User: Here are the two sequences.

Target, a Spy/CpxP family protein refolding chaperone from unclassified Methyloversatilis: MIRRLVPWLTSALLLLSPALAETRSSDLPGPVQAALLDLQKALQLTPQQQVQFTRALAVTREVMPQMRANHQALLEATKAELDKEVPDLATLAAQRDDNVLADLALRQRARAEWLALYALLTPEQVAVLRDELKRRAEQMDALRAILPRAAASLI

Starting minibinder, 94 residues: SLSFYEQVIESAIKKAKKKGDEKAVAALKELQKEYFEESDDDDDAEVLFDIFQKVLKKQKKKGKKKVVASVVSNFVAGIEEQLEEGEYVLFAFL

Here is the predicted structure of the unmutated complex.
Amino acid sequence: MIRRLVPWLTSALLLLSPALAETRSSDLPGPVQAALLDLQKALQLTPQQQVQFTRALAVTREVMPQMRANHQALLEATKAELDKEVPDLATLAAQRDDNVLADLALRQRARAEWLALYALLTPEQVAVLRDELKRRAEQMDALRAILPRAAASLI
Amino acid sequence: SLSFYEQVIESAIKKAKKKGDEKAVAALKELQKEYFEESDDDDDAEVLFDIFQKVLKKQKKKGKKKVVASVVSNFVAGIEEQLEEGEYVLFAFL
Repeated sequence: MIRRLVPWLTSALLLLSPALAETRSSDLPGPVQAALLDLQKALQLTPQQQVQFTRALAVTREVMPQMRANHQALLEATKAELDKEVPDLATLAAQRDDNVLADLALRQRARAEWLALYALLTPEQVAVLRDELKRRAEQMDALRAILPRAAASLI
Repeated sequence: SLSFYEQVIESAIKKAKKKGDEKAVAALKELQKEYFEESDDDDDAEVLFDIFQKVLKKQKKKGKKKVVASVVSNFVAGIEEQLEEGEYVLFAFL
């Protein structure tokens, strides 16, 4: 009995491990997932911290597709309305406001889980996180600096 | 597993593939290979840009104006996508 269940139980354990299952589903954009997995490695999480990381990752995987779907729906509604001879701009403005509020609520849900993880970090782990977030901000600034230069390369 | 700057290149390749631009895909894959071989543990946007320019110069010498324009367009779009997604990661904590 036990010997014949090992391969099946291994597959079931992967399905019961939300972090591994979330990684396989790839519901996050590649850059977001890569950054979060790098952070996971850098922090060397304890078991309790890992549980919270897994929860935060699961909420992030739920939130991101909803934000993308809401953005796509708003874009499509905007295009359709602007194809009319007399667009109803008051309705479009209300739809945009609703999208901003929905987007904020989704971001707040994900951020609450990441801040719950932050509250569990040791001072040494906080230093690692601070340095990683700072490095990421600097990488984004450097990338912003080359963007107009890359665009100008057509000349 | 891909670094911050490597994801720019991957995004550009995916966008070129989606458009069916096989010659741009080939040029962007060359950029990816050279960046992976040239980059060390110290990721640098200037290294990425220099290799991008090197790949463009090869296409310009071949007289491939349409390929150059497509590589630039997809590379710029890859930068824009990485910045947008990177902002989400950064602000998840802030």

Where do they meet?

Expert: Binder helices 1, 3 and 4 cover a largely nonpolar, helical stretch of the target from L129 to L154. The end of helix 4 also reaches target V32, L39, T60, M64 and W114. All structures and binding effects here are model predictions, not experimental findings.

User: Binder L48 grazes target L143 and I146, and E80 rests on target L147. With L48Y and E80I, is the complex more or less stable?

Expert: Less stable, by prediction, so the start remains the baseline. Y48 finds no steady partner, while I80 keeps target L147 and binder L90 picks up target R136. These small shifts don't explain the loss.

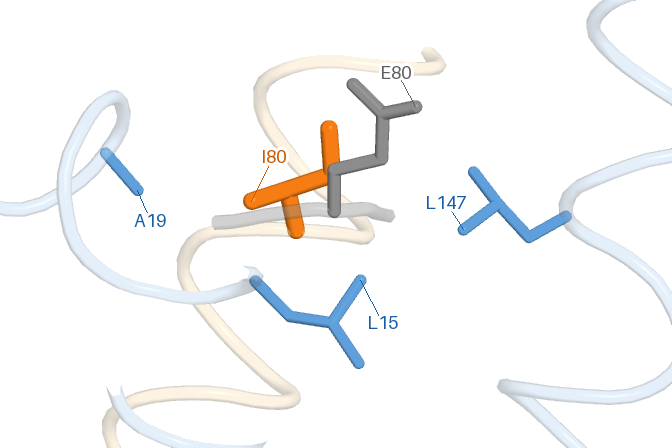
E80I near target L15, A19 and L147, with the old side chain gray, the new one orange and target residues blue. Throughout, dashed lines are the polar contacts of just the one model drawn; only those that persist from model to model count as bonds in the text.

User: Binder E46 and E87 form salt bridges with target R149 and R144, and E87 also touches M140. What is expected of E46R, L48I and E87H?

Expert: Probably unchanged binding, and the baseline stays. Both bridges disappear, as does binder Q53's hydrogen bond to target S153. I48 only brushes target I146, and H87 target M140. The bridges seem dispensable, perhaps because water competes for these charges.

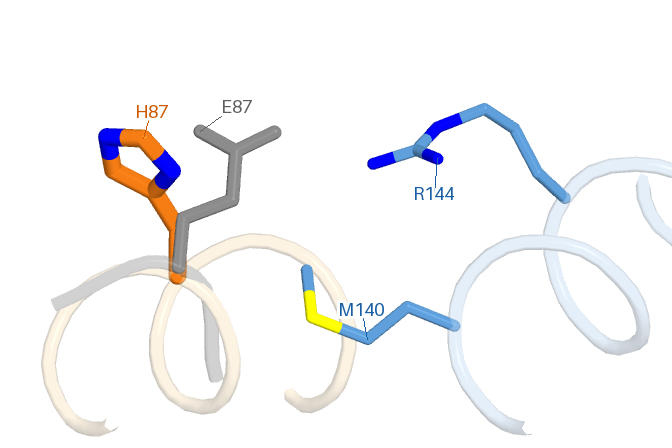
E87H beside target M140 and R144.

User: Binder L83 sits against target M140, L143 and R144. Does L83I keep, gain or lose binding?

Expert: It is predicted to keep it, and is not adopted. I83 gives up target M140 but holds the other two, which apparently suffices.

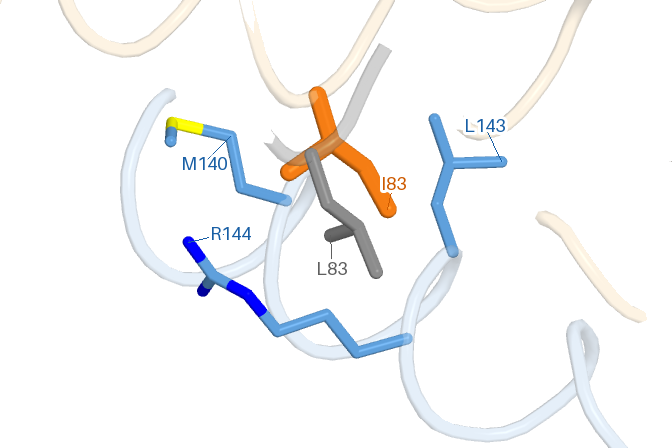
L83I with target M140, L143 and R144.

User: Binder V72 touches target L154, Y88 touches V32, T60 and M64, and V89 touches V32 and A35. Might V72W, Y88M and V89L bind more poorly?

Expert: No, predicted binding is similar, so the baseline stands. W72 adds packing on target A151 and hydrogen bonds to the backbone of A150 and A151. M88 trades target T60 for L14, and L89 shifts to target L36, L133 and R136. The mutant may be exchanging contacts of similar worth.

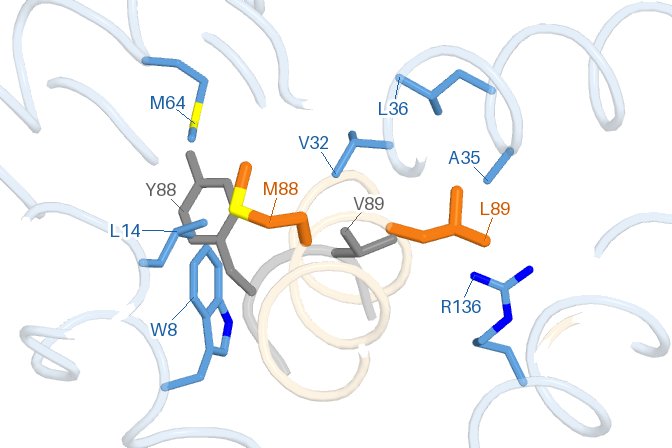
Y88M and V89L among target W8, L14, V32, A35, L36, M64 and R136.

User: Binder F49 lies on target I146, R149 and A150, and F93 among L39, W114, L129 and L133. Should I worry about F49R, L83Q and F93T?

Expert: Yes, binding is predicted to worsen greatly, and the mutant is dropped. No reliable bound arrangement emerges, so its contacts are unknown. Making three hydrophobic side chains polar or charged plausibly removes too much greasy surface, though none can be singled out.

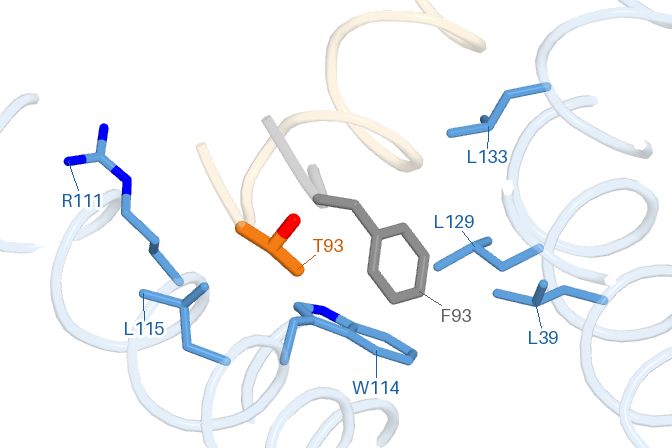
The site of F93T, with target L39, R111, W114, L115, L129 and L133.

User: Binder A92 only skims target R111 and W114. Is binding worse or better with A92L?

Expert: Better, as modelled, and this becomes the baseline. L92 nestles against target L36, T60 and W114, and binder L90 gains target R136. Leucine likely fills a mostly nonpolar space that alanine's single methyl group leaves empty.

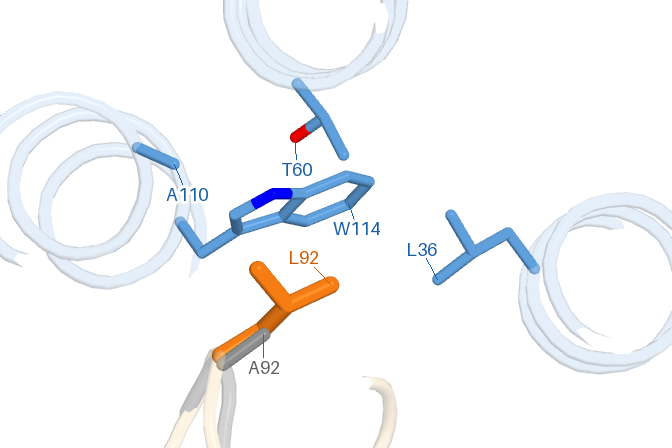
A92L with target L36, T60, A110 and W114.

User: Binder K60 hydrogen-bonds to the backbone of target S153. Does K60R make the complex more or less stable?

Expert: About equally stable in the prediction, so the baseline holds. R60 makes the same bond, suggesting that either long, positive donor serves.

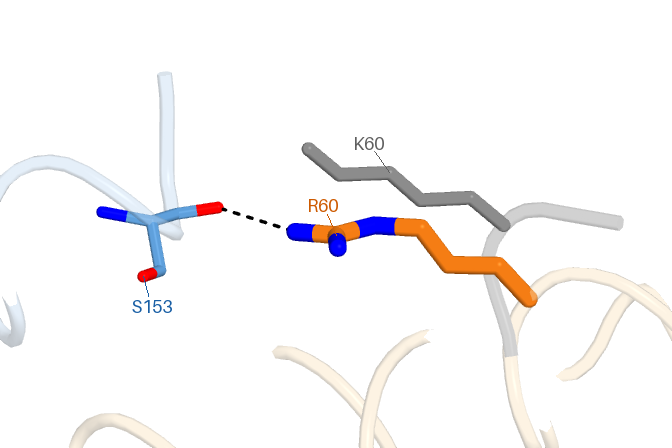
K60R next to target S153.

User: Binder V72 leans on target L154. What is the expected outcome of V72T?

Expert: Probably unchanged binding, and valine stays. T72 keeps target L154 and adds S153. Threonine has nearly valine's shape, and this spot at the interface's edge seems to accept a hydroxyl.

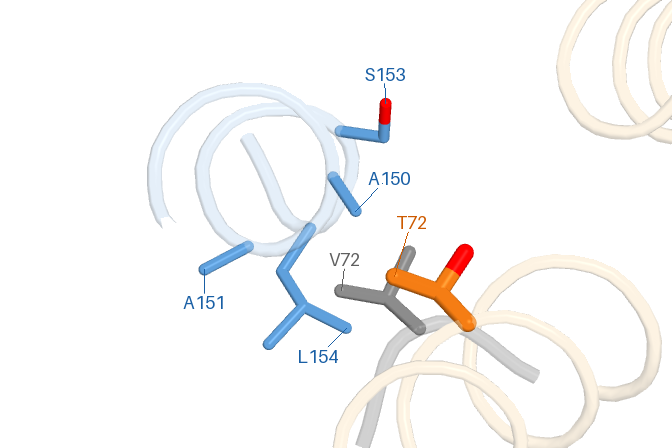
V72T near target A150, A151, S153 and L154.

User: In the baseline, binder Y88 touches target M64 and M67, while K60 and L83 keep their original partners. Do K60R, L83I and Y88Q together keep, gain or lose binding?

Expert: They are predicted to gain it, and all three enter the baseline. R60 retains its bond to target S153, I83 holds target L143 and R144, and Q88 touches only target M64. Binder E85 loses target V32. The first two substitutions were neutral separately, which hints at Y88Q, but it is never tested alone and the contacts offer no explanation.

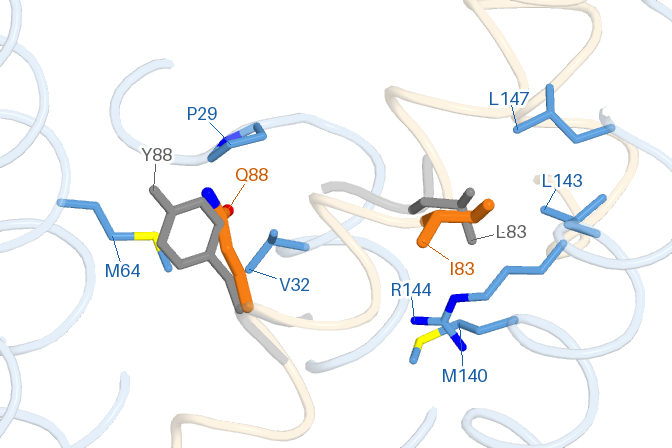
L83I and Y88Q with target P29, V32, M64, M140, L143, R144 and L147.

User: Binder F93 is surrounded by target L39, W114, L129 and L133. Might F93Y bind more poorly?

Expert: Yes, poorer binding is expected, so phenylalanine stays. Y93 loses target L39 and keeps the rest. Its hydroxyl probably fits badly in a hydrophobic pocket, where it gains no hydrogen bond to the target.

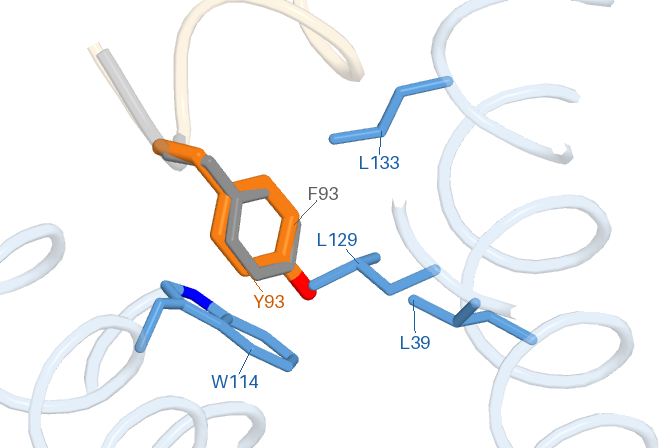
F93Y among target L39, W114, L129 and L133.

User: Binder A69 grazes target L154, Q82 touches L143, and Q88 touches M64. Should I worry about A69T, Q82M and Q88L?

Expert: No, they seem to leave predicted binding alone, and the baseline is unchanged. T69 settles on target L154, M82 moves to target P31, and L88 moves to target V32, which binder E85 also regains. Swapping partners this way apparently brings no net benefit.

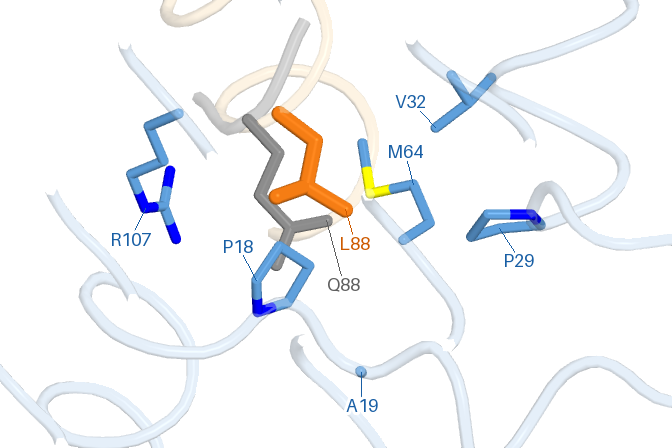
Q88L near target P18, A19, P29, V32, M64 and R107.

User: Binder E85 lies on target P29 and P31, and F91 just brushes R111. Is binding worse or better with E85L and F91N?

Expert: Better, by prediction, and both join the baseline. L85 covers target P29, P31 and V32, while N91 skims target R107 and R111. Binder Q88 lets go of target M64. Leucine plausibly suits prolines and valine better than a carboxylate does, and asparagine may suit the arginines, but the two effects can't be separated.

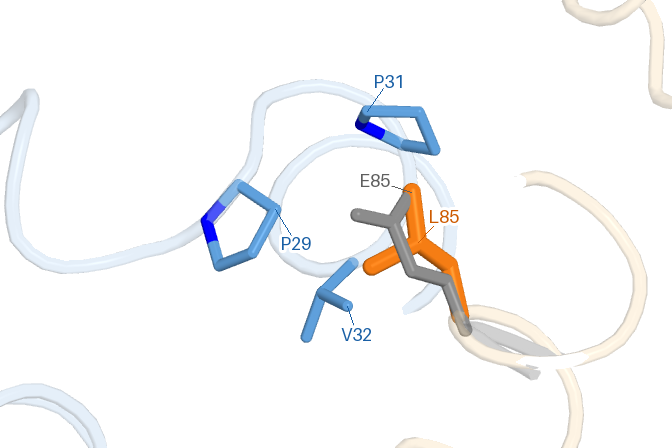
E85L against target P29, P31 and V32.

User: Binder I83 contacts target L143 and R144. With I83V, is the complex more or less stable?

Expert: About equally stable as computed, so isoleucine remains. V83 keeps both partners, suggesting that a smaller aliphatic side chain reaches far enough.

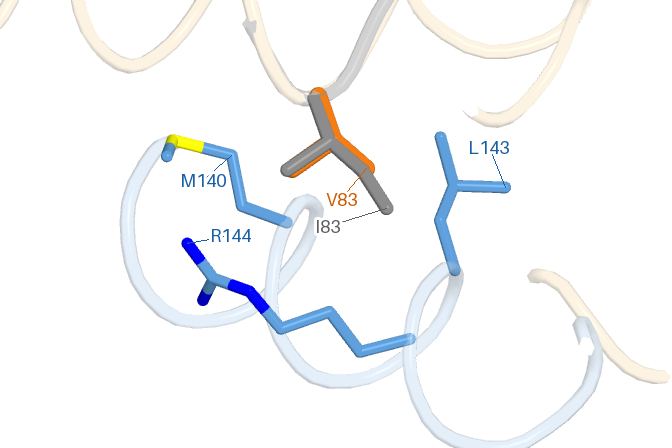
I83V with target M140, L143 and R144.

User: Binder L90 touches target L133, R136, A137 and M140, and L92 touches L36, T60, M64 and W114. What is expected of L90Q with L92A?

Expert: Probably much diminished binding, and both leucines stay. Q90 hydrogen-bonds to the backbone of target L133 and still touches L133 and M140, but loses R136 and A137. A92 keeps only target W114, although binder Q88 picks up target V32 and M64. Undoing the helpful A92L likely explains part of the drop, leaving the share of L90Q uncertain.

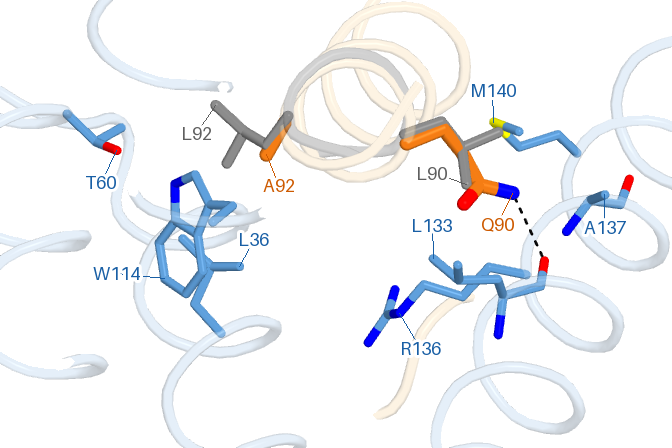
L90Q and L92A with target L36, T60, W114, L133, R136, A137 and M140.

User: Binder I79 sits among target L143, I146 and L147. Does I79Y keep, gain or lose binding?

Expert: It is predicted to lose a great deal, and is discarded. Y79 hydrogen-bonds to the backbone of target L143 and still touches L143 and L147, but loses I146. Binder E80 also comes off target L147. The ring is probably too bulky for this snug spot, and the new bond does not compensate.

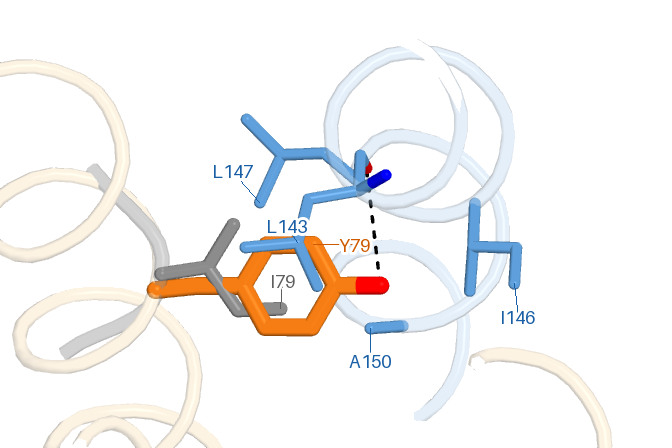
I79Y beside target L143, I146, L147 and A150.

User: Which design is best overall?

Expert: The one carrying K60R, L83I, E85L, Y88Q, F91N and A92L. It is predicted to bind far better than the start, with a confidently modelled interface.

Its sequence: SLSFYEQVIESAIKKAKKKGDEKAVAALKELQKEYFEESDDDDDAEVLFDIFQKVLKKQRKKGKKKVVASVVSNFVAGIEEQIELGEQVLNLFL

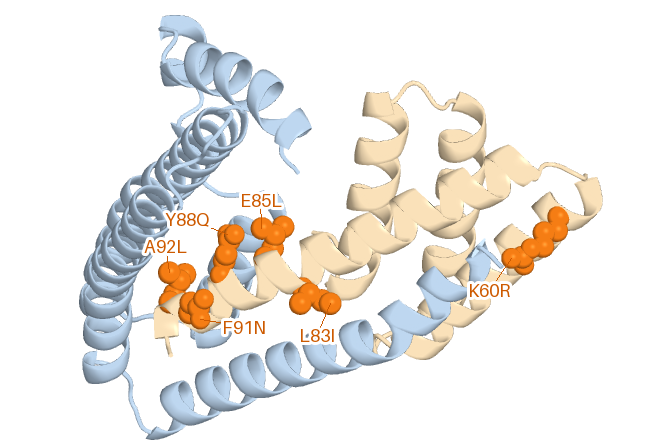
The final complex, with the target pale blue, the binder pale orange and side chains that differ from the start as orange spheres.

User: What does this target want from a binder?

Expert: The predictions favor well-fitted hydrophobic side chains along binder helix 4. The clearest cases are compact I79 against target L143, I146 and L147, L92 against target L36, T60 and W114, and F93 in the pocket around target L39, L129 and L133. Nonpolar F49, L85 and L90 also look useful, though they change only alongside other substitutions.

Binder position 83 accepts leucine, isoleucine or valine, 60 takes lysine or arginine, and 72 tolerates threonine. The salt bridges from E46 and E87 appear optional. The predictions argue against tyrosine at 79 or 93, shrinking 92, and giving up nonpolar packing for polar groups in the core of the interface, even when a hydrogen bond results.